Scientist: What surface does this binder cover? The target is a SKP1-like protein from rosids, possibly just one domain of it: MSSSTDSPTLTTETTQLSPQPDTETAKPTKKITLKSSDNQIFEVEESVAMEFATVKSFFEDSPSTDTVPLPNVTAKPLSQVIEFCKEQIKFKANPDEAQKKKYNAEFVTEKSDKDLVDMIPVANYLEIKDLLDVLNQAVADRIENKSVEYVRSFFGIDNDFTAEEEAALRREHAWAYEGVDED

The starting minibinder has 66 residues: MSKKEKKELKKELMETHLNLILKFVFRIADQLAEKEKNLPDFAEYYRSSFAEIADILIERFEKKVQ

Co-folded model of the target and the binder:
Amino acid sequence: MSSSTDSPTLTTETTQLSPQPDTETAKPTKKITLKSSDNQIFEVEESVAMEFATVKSFFEDSPSTDTVPLPNVTAKPLSQVIEFCKEQIKFKANPDEAQKKKYNAEFVTEKSDKDLVDMIPVANYLEIKDLLDVLNQAVADRIENKSVEYVRSFFGIDNDFTAEEEAALRREHAWAYEGVDED
Amino acid sequence: MSKKEKKELKKELMETHLNLILKFVFRIADQLAEKEKNLPDFAEYYRSSFAEIADILIERFEKKVQ
Repeated sequence: MSSSTDSPTLTTETTQLSPQPDTETAKPTKKITLKSSDNQIFEVEESVAMEFATVKSFFEDSPSTDTVPLPNVTAKPLSQVIEFCKEQIKFKANPDEAQKKKYNAEFVTEKSDKDLVDMIPVANYLEIKDLLDVLNQAVADRIENKSVEYVRSFFGIDNDFTAEEEAALRREHAWAYEGVDED
Repeated sequence: MSKKEKKELKKELMETHLNLILKFVFRIADQLAEKEKNLPDFAEYYRSSFAEIADILIERFEKKVQ
């Protein structure tokens, strides 16, 4: 499937899986319910939820709860983090380092600049080191050797450099990247 | 200007540009941290990742100019 379609609402109203949790002959599918700060509900496999140290600690403190609230974590970055972790668990079950690297590269390539930045605090909050490493590398890739104007647009932040700082950066950027041969 | 002198000048200009970009990245981290002031741990999450990003960019620059 081409990666060109990604604009719909992240989740419909959450469907809780229906009530037959005591069917023991099927593959065990224990679900953990997460609630984003914008009140969207996510049901994830327990194995996925246990990758989130913060969620794991919540259940150690409150094992009878049905729903783990995630403060300041909105639905879209949360869904993307869940997507990543679902795939990482598959690679833990069937190790294939080449495919893992390929997946990680494709995961970040399909994301917008804003999506990458918005996932950073979520991945930190949930303590997902592999994702943080992937995100930090991807942001570095996208801003390396770019102008201040590009980097400002990447982060969506208004210009707060002085005119003098900008002029210096534009002159030095143009000189550094006009194709001056190093040898 | 000799080729050696051009290479040294380019290195200096790229280093200066990198240092200004890093200053800007940390100003962005401060701006994002201000938006997250109600959850101070989230503010630190931006700063810690941006510090890692800065380290990555510095390492790549050093390899490039060896």

Colleague: It covers a largely helical surface, mostly toward the target's C-terminus. The binder's first helix lies along the target's Val148, Phe155 and Trp175. Its second crosses Pro121, Asn136 and Glu144, and the loop between them meets Asn72. Residues numbered above 66 here are always the target's. All structures and binding effects in this discussion are computed predictions, not laboratory measurements.

Scientist: What happens with H17Y, in the first helix?

Colleague: Predicted affinity is lower. His17 hydrogen-bonds to the backbone of target Lys146 and rests against His173 and Tyr177. Tyrosine keeps the bond but loses both ring contacts, and the binder shifts, suggesting that the larger ring fits poorly. The starting design remains the parent, meaning the best so far, on which each new design is built.

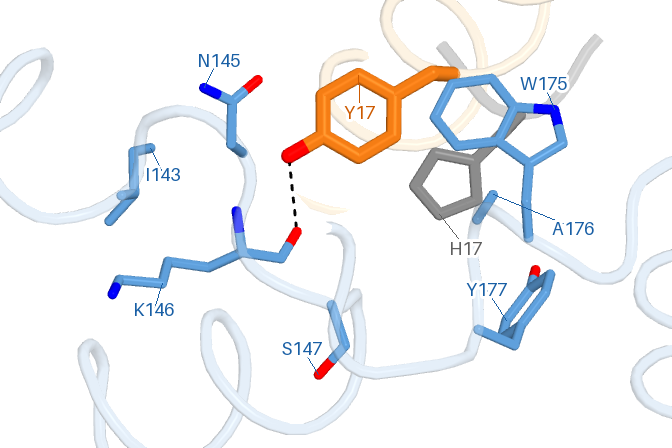
H17Y near target Lys146 and Tyr177, with the old side chain gray, the new one orange and target residues blue. Here and below, any dashes link polar atoms that lie close in one sampled model; a bond that most other predictions lack is treated as absent in the text.

Scientist: And L13K, a turn earlier?

Colleague: That gives higher predicted affinity and becomes the parent. Lysine lies against target Trp175 as leucine did, while the binder's Leu20 gains contacts with Val148 and His173. Lysine may suit this spot because its carbon chain can cover the ring while its charged tip stays in water.

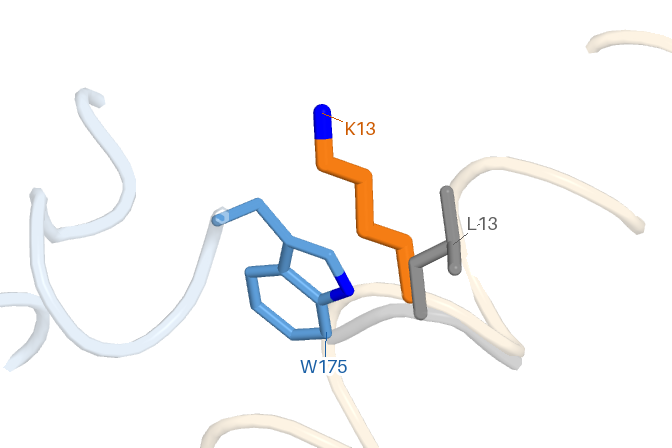
L13K beside target Trp175, with the old binder laid onto the new pose.

Scientist: What about K13W at the same position?

Colleague: Predicted affinity drops, so Lys13 stays. Tryptophan also touches Trp175, but the binder's Phe24 loses target Leu169. Since all three side chains reach Trp175, flexibility or charge may matter more here than hydrophobic area.

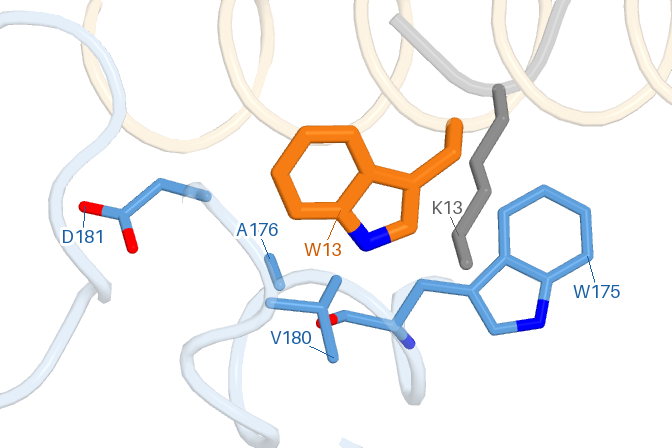
K13W with target Trp175, Ala176 and Val180.

Scientist: How does H17V compare with the parent?

Colleague: It is lower in predicted affinity. Valine still touches target Ala176 and Val180, but gives up Asn145, Trp175, Gly179 and the hydrogen bond to Lys146. Tyrosine keeps that bond and also falls short, so histidine probably contributes through both shape and polarity.

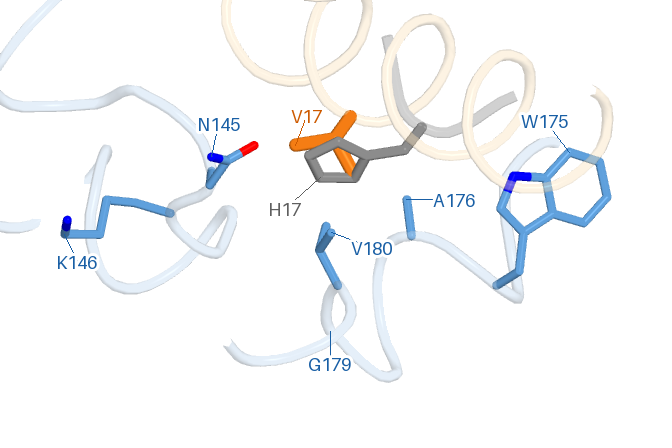
H17V among target Lys146, Ala176 and Val180.

Scientist: In the second helix, what does S49N do?

Colleague: It lowers predicted affinity. Ser49 touches target Ile120 and hydrogen-bonds to Asn124 and Asn136. Asparagine loses the bond to Asn124, as does the backbone of the binder's Tyr45. The larger side chain may be nudging the helix away.

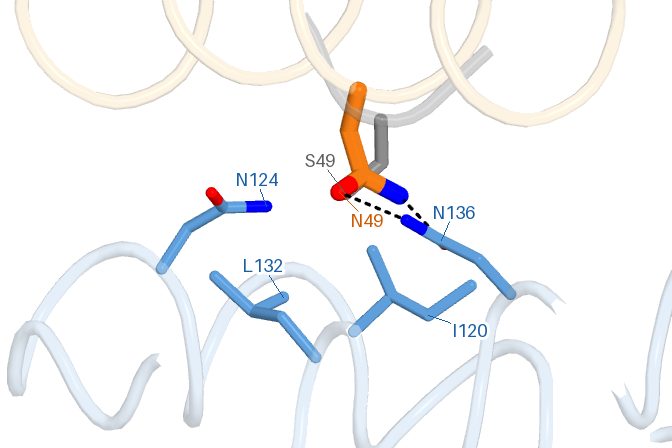
S49N with target Ile120, Asn124 and Asn136.

Scientist: And T16E, back in the first helix?

Colleague: Predicted affinity is about the same, and the parent keeps Thr16. Threonine simply touches target Trp175, whereas glutamate contacts and hydrogen-bonds to both His173 and Trp175. Those bonds may only repay the cost of stripping water from a charged group.

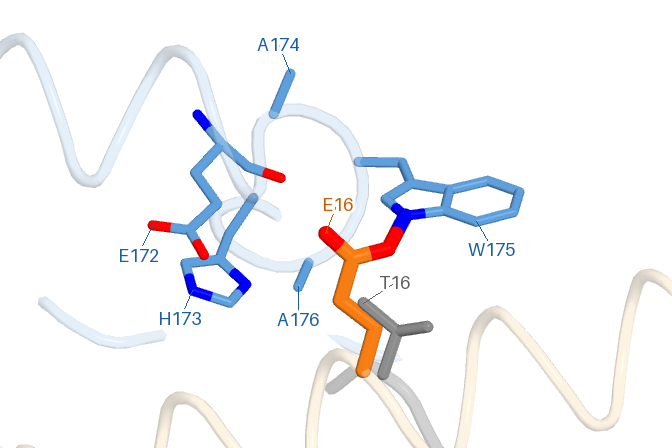
T16E beside target His173 and Trp175.

Scientist: What comes of L39N, in the loop?

Colleague: Higher predicted affinity, so this mutation joins L13K in the parent. Both side chains contact target Asn72, and an amide is plausibly the better neighbour for that polar residue. Far away, the binder's Lys13 gains a salt bridge to Glu178 and a hydrogen bond to the Trp175 backbone, so the benefit need not be local.

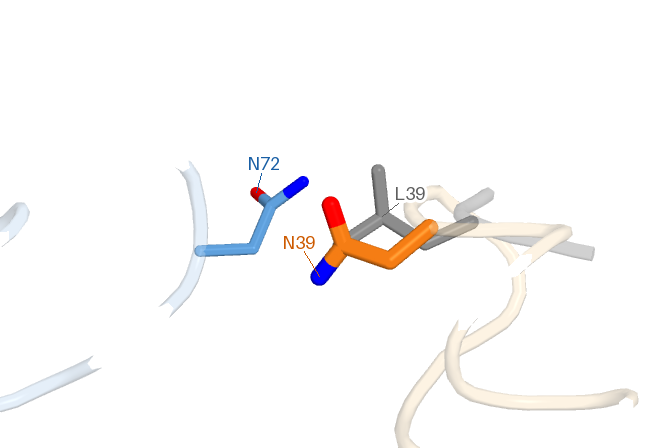
L39N next to target Asn72.

Scientist: How does Y45G fare in the second helix?

Colleague: It leaves predicted affinity essentially unchanged, and Tyr45 stays. The tyrosine covers target Pro121, Asn124 and Tyr125, while glycine only grazes Ile120 and Asn124. New contacts from the binder's Asp41 to Tyr125 and from Phe42 to Val73 may compensate.

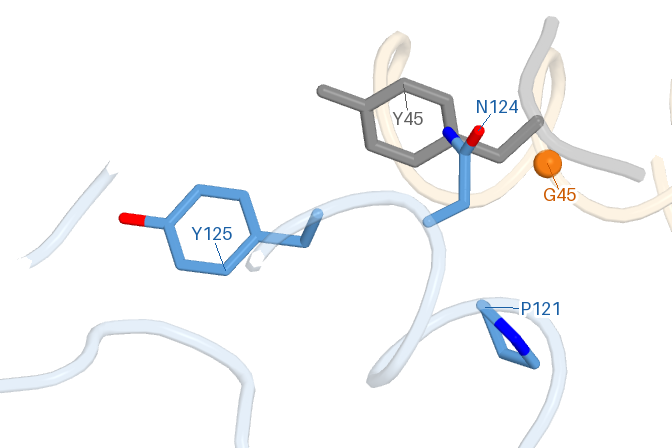
Y45G facing target Pro121, Asn124 and Tyr125.

Scientist: What about S49L?

Colleague: Predicted affinity is far lower. Leucine keeps the contact with target Ile120 but cannot form serine's hydrogen bond to Asn136. Asparagine keeps that bond and still does worse than serine, so this site seems to call for a side chain that is small as well as polar.

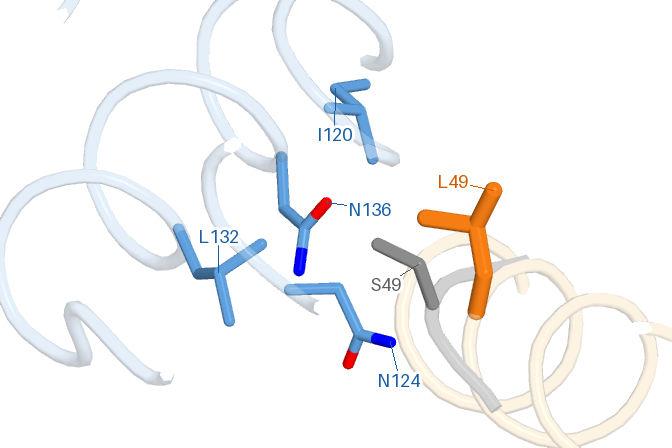
S49L among target Ile120, Leu132 and Asn136.

Scientist: And F24L, in the first helix?

Colleague: There is little change in predicted affinity, so the parent stands. In this parent Phe24 has no consistent partner, while leucine settles against target Val148 and Val151. That is a reasonable hydrophobic match, but it brings no clear advantage alone.

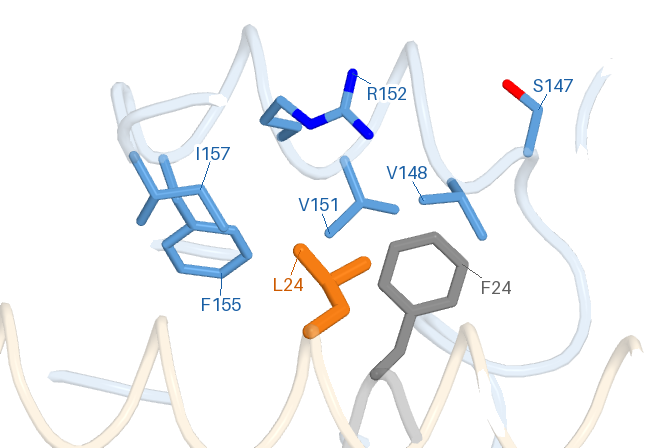
F24L near target Val148 and Val151.

Scientist: What if K13A, I28K and F42W come together?

Colleague: The design has lower predicted affinity. Ala13 only brushes Glu172, losing lysine's salt bridge to Glu178, its hydrogen bonds to the target backbone and its contact with Trp175. Lys28 stays against Phe155 and adds a bond to its backbone, while Trp42 adds Val73 to phenylalanine's contacts. The losses at position 13 are a plausible cause, but no mutation is isolated.

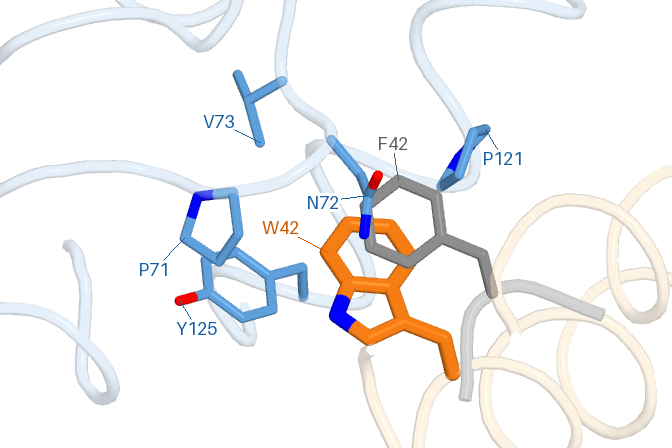
F42W with target Asn72, Val73, Pro121 and Tyr125.

Scientist: How about L32E, late in the first helix?

Colleague: Predicted affinity falls. Either side chain touches target Val117, but glutamate brings a charge to a hydrophobic partner, which is probably unfavorable. The binder's Gln31 also loses its hydrogen bond to the Asp158 backbone.

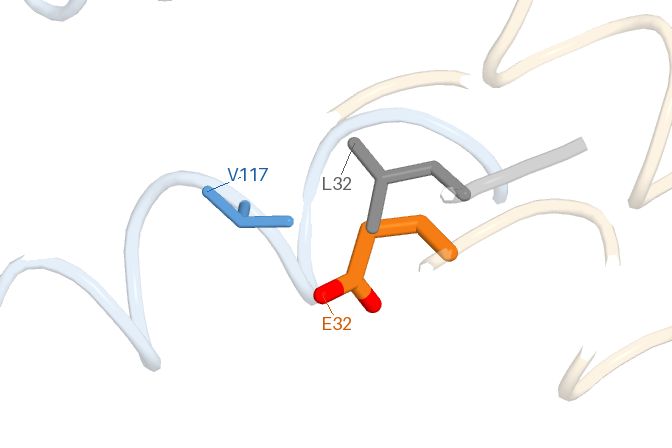
L32E against target Val117.

Scientist: What do I21L, S49Q and E52D do in combination?

Colleague: They make predicted affinity much lower. Position 21 skims the target with either side chain. Gln49 keeps serine's contacts and adds a hydrogen bond to Asn124, while the shorter Asp52 scarcely reaches Asn136, which Glu52 rests against. Elsewhere, Lys13 loses its salt bridge. Crowding at position 49 would fit the other substitutions there, though these three effects cannot be separated.

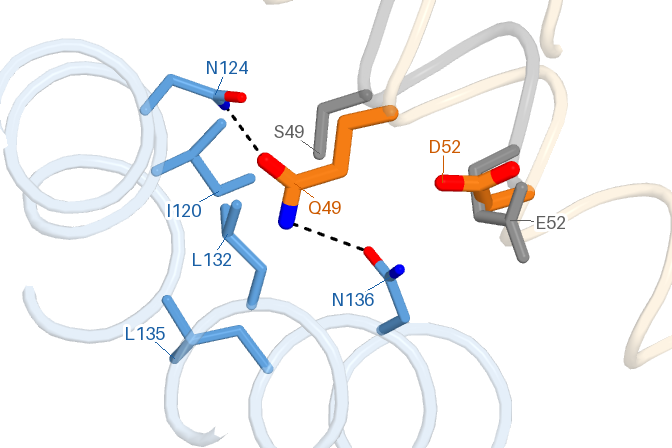
S49Q and E52D near target Ile120, Asn124 and Asn136.

Scientist: And F24L with I28A and I53V?

Colleague: Predicted affinity is higher, and all three enter the parent. Leu24 engages target Val148, Val151 and Arg152, where Phe24 has no steady hold. Ala28 keeps Phe155 and adds Ile157, and Val53 retains isoleucine's contacts with Asn136, Val139 and Ala140. Smaller hydrophobic side chains may let the helices seat more snugly. F24L alone is neutral, so the gain seems to need at least one of the others.

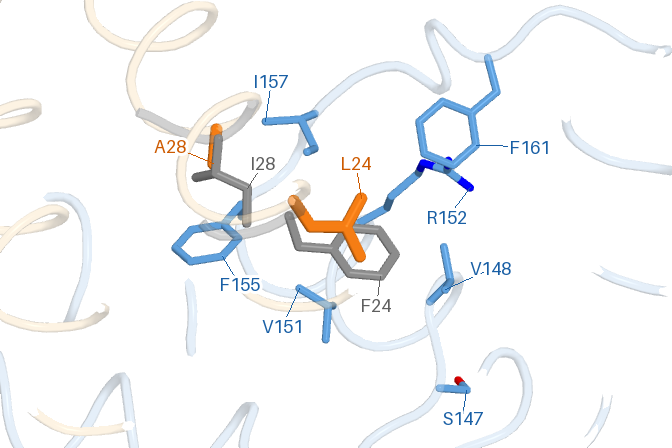
F24L and I28A with target Val148, Val151, Phe155 and Ile157.

Scientist: What about I21F, V25D and F42M?

Colleague: That design is far lower in predicted affinity. Phe21 trades isoleucine's contacts with target Ile143 and Val151 for Leu169. Asp25 meets Phe161 instead of valine's partner Phe155, putting a charge on a hydrophobic surface. Met42 keeps Pro121 but loses Asn72 and Tyr125. Any of these could contribute.

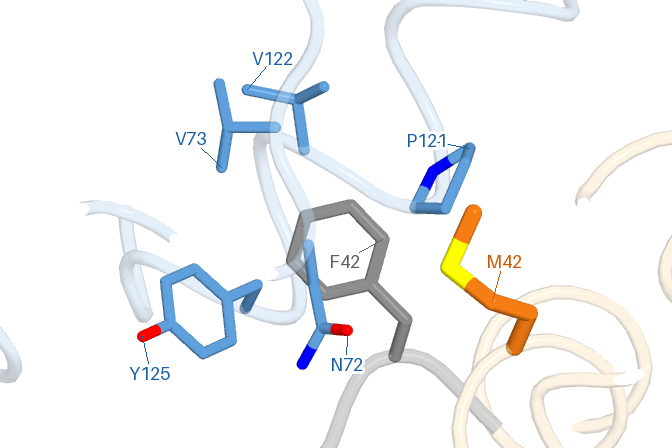
F42M near target Asn72, Pro121 and Tyr125.

Scientist: Which design ranks highest overall?

Colleague: The one carrying L13K, F24L, I28A, L39N and I53V, with far higher predicted affinity than the start and a confidently modelled interface. Its sequence is: MSKKEKKELKKEKMETHLNLILKLVFRAADQLAEKEKNNPDFAEYYRSSFAEVADILIERFEKKVQ

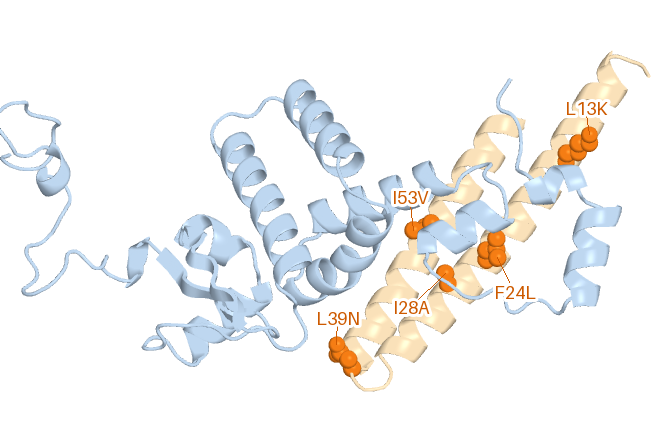
The final complex, with the target pale blue, the binder pale orange and side chains that differ from the start as orange spheres.

Scientist: So what does this target want from a binder?

Colleague: The predictions favor modest hydrophobic side chains at binder positions 21, 24, 25 and 28, against the target's Val148, Val151 and Phe155, and at 53, against Val139 and Ala140. Much of that evidence comes from combined mutations. Phe42 covers Pro121 and Tyr125, while the neighbouring Tyr45 ring appears dispensable.

Around that core, they favor polar residues that fit closely: Lys13 on Trp175, His17 bonded to the Lys146 backbone, Asn39 at Asn72 and a small Ser49 bonded to Asn136. Salt bridges from the binder's Arg27, Arg60 and Lys64 reach the target's acidic residues, though no design varies them. The predictions argue against enlarging Ser49, replacing His17, using a large hydrophobic residue at 13 or placing an acid against Val117, and extra hydrogen bonds alone do not assure higher predicted affinity.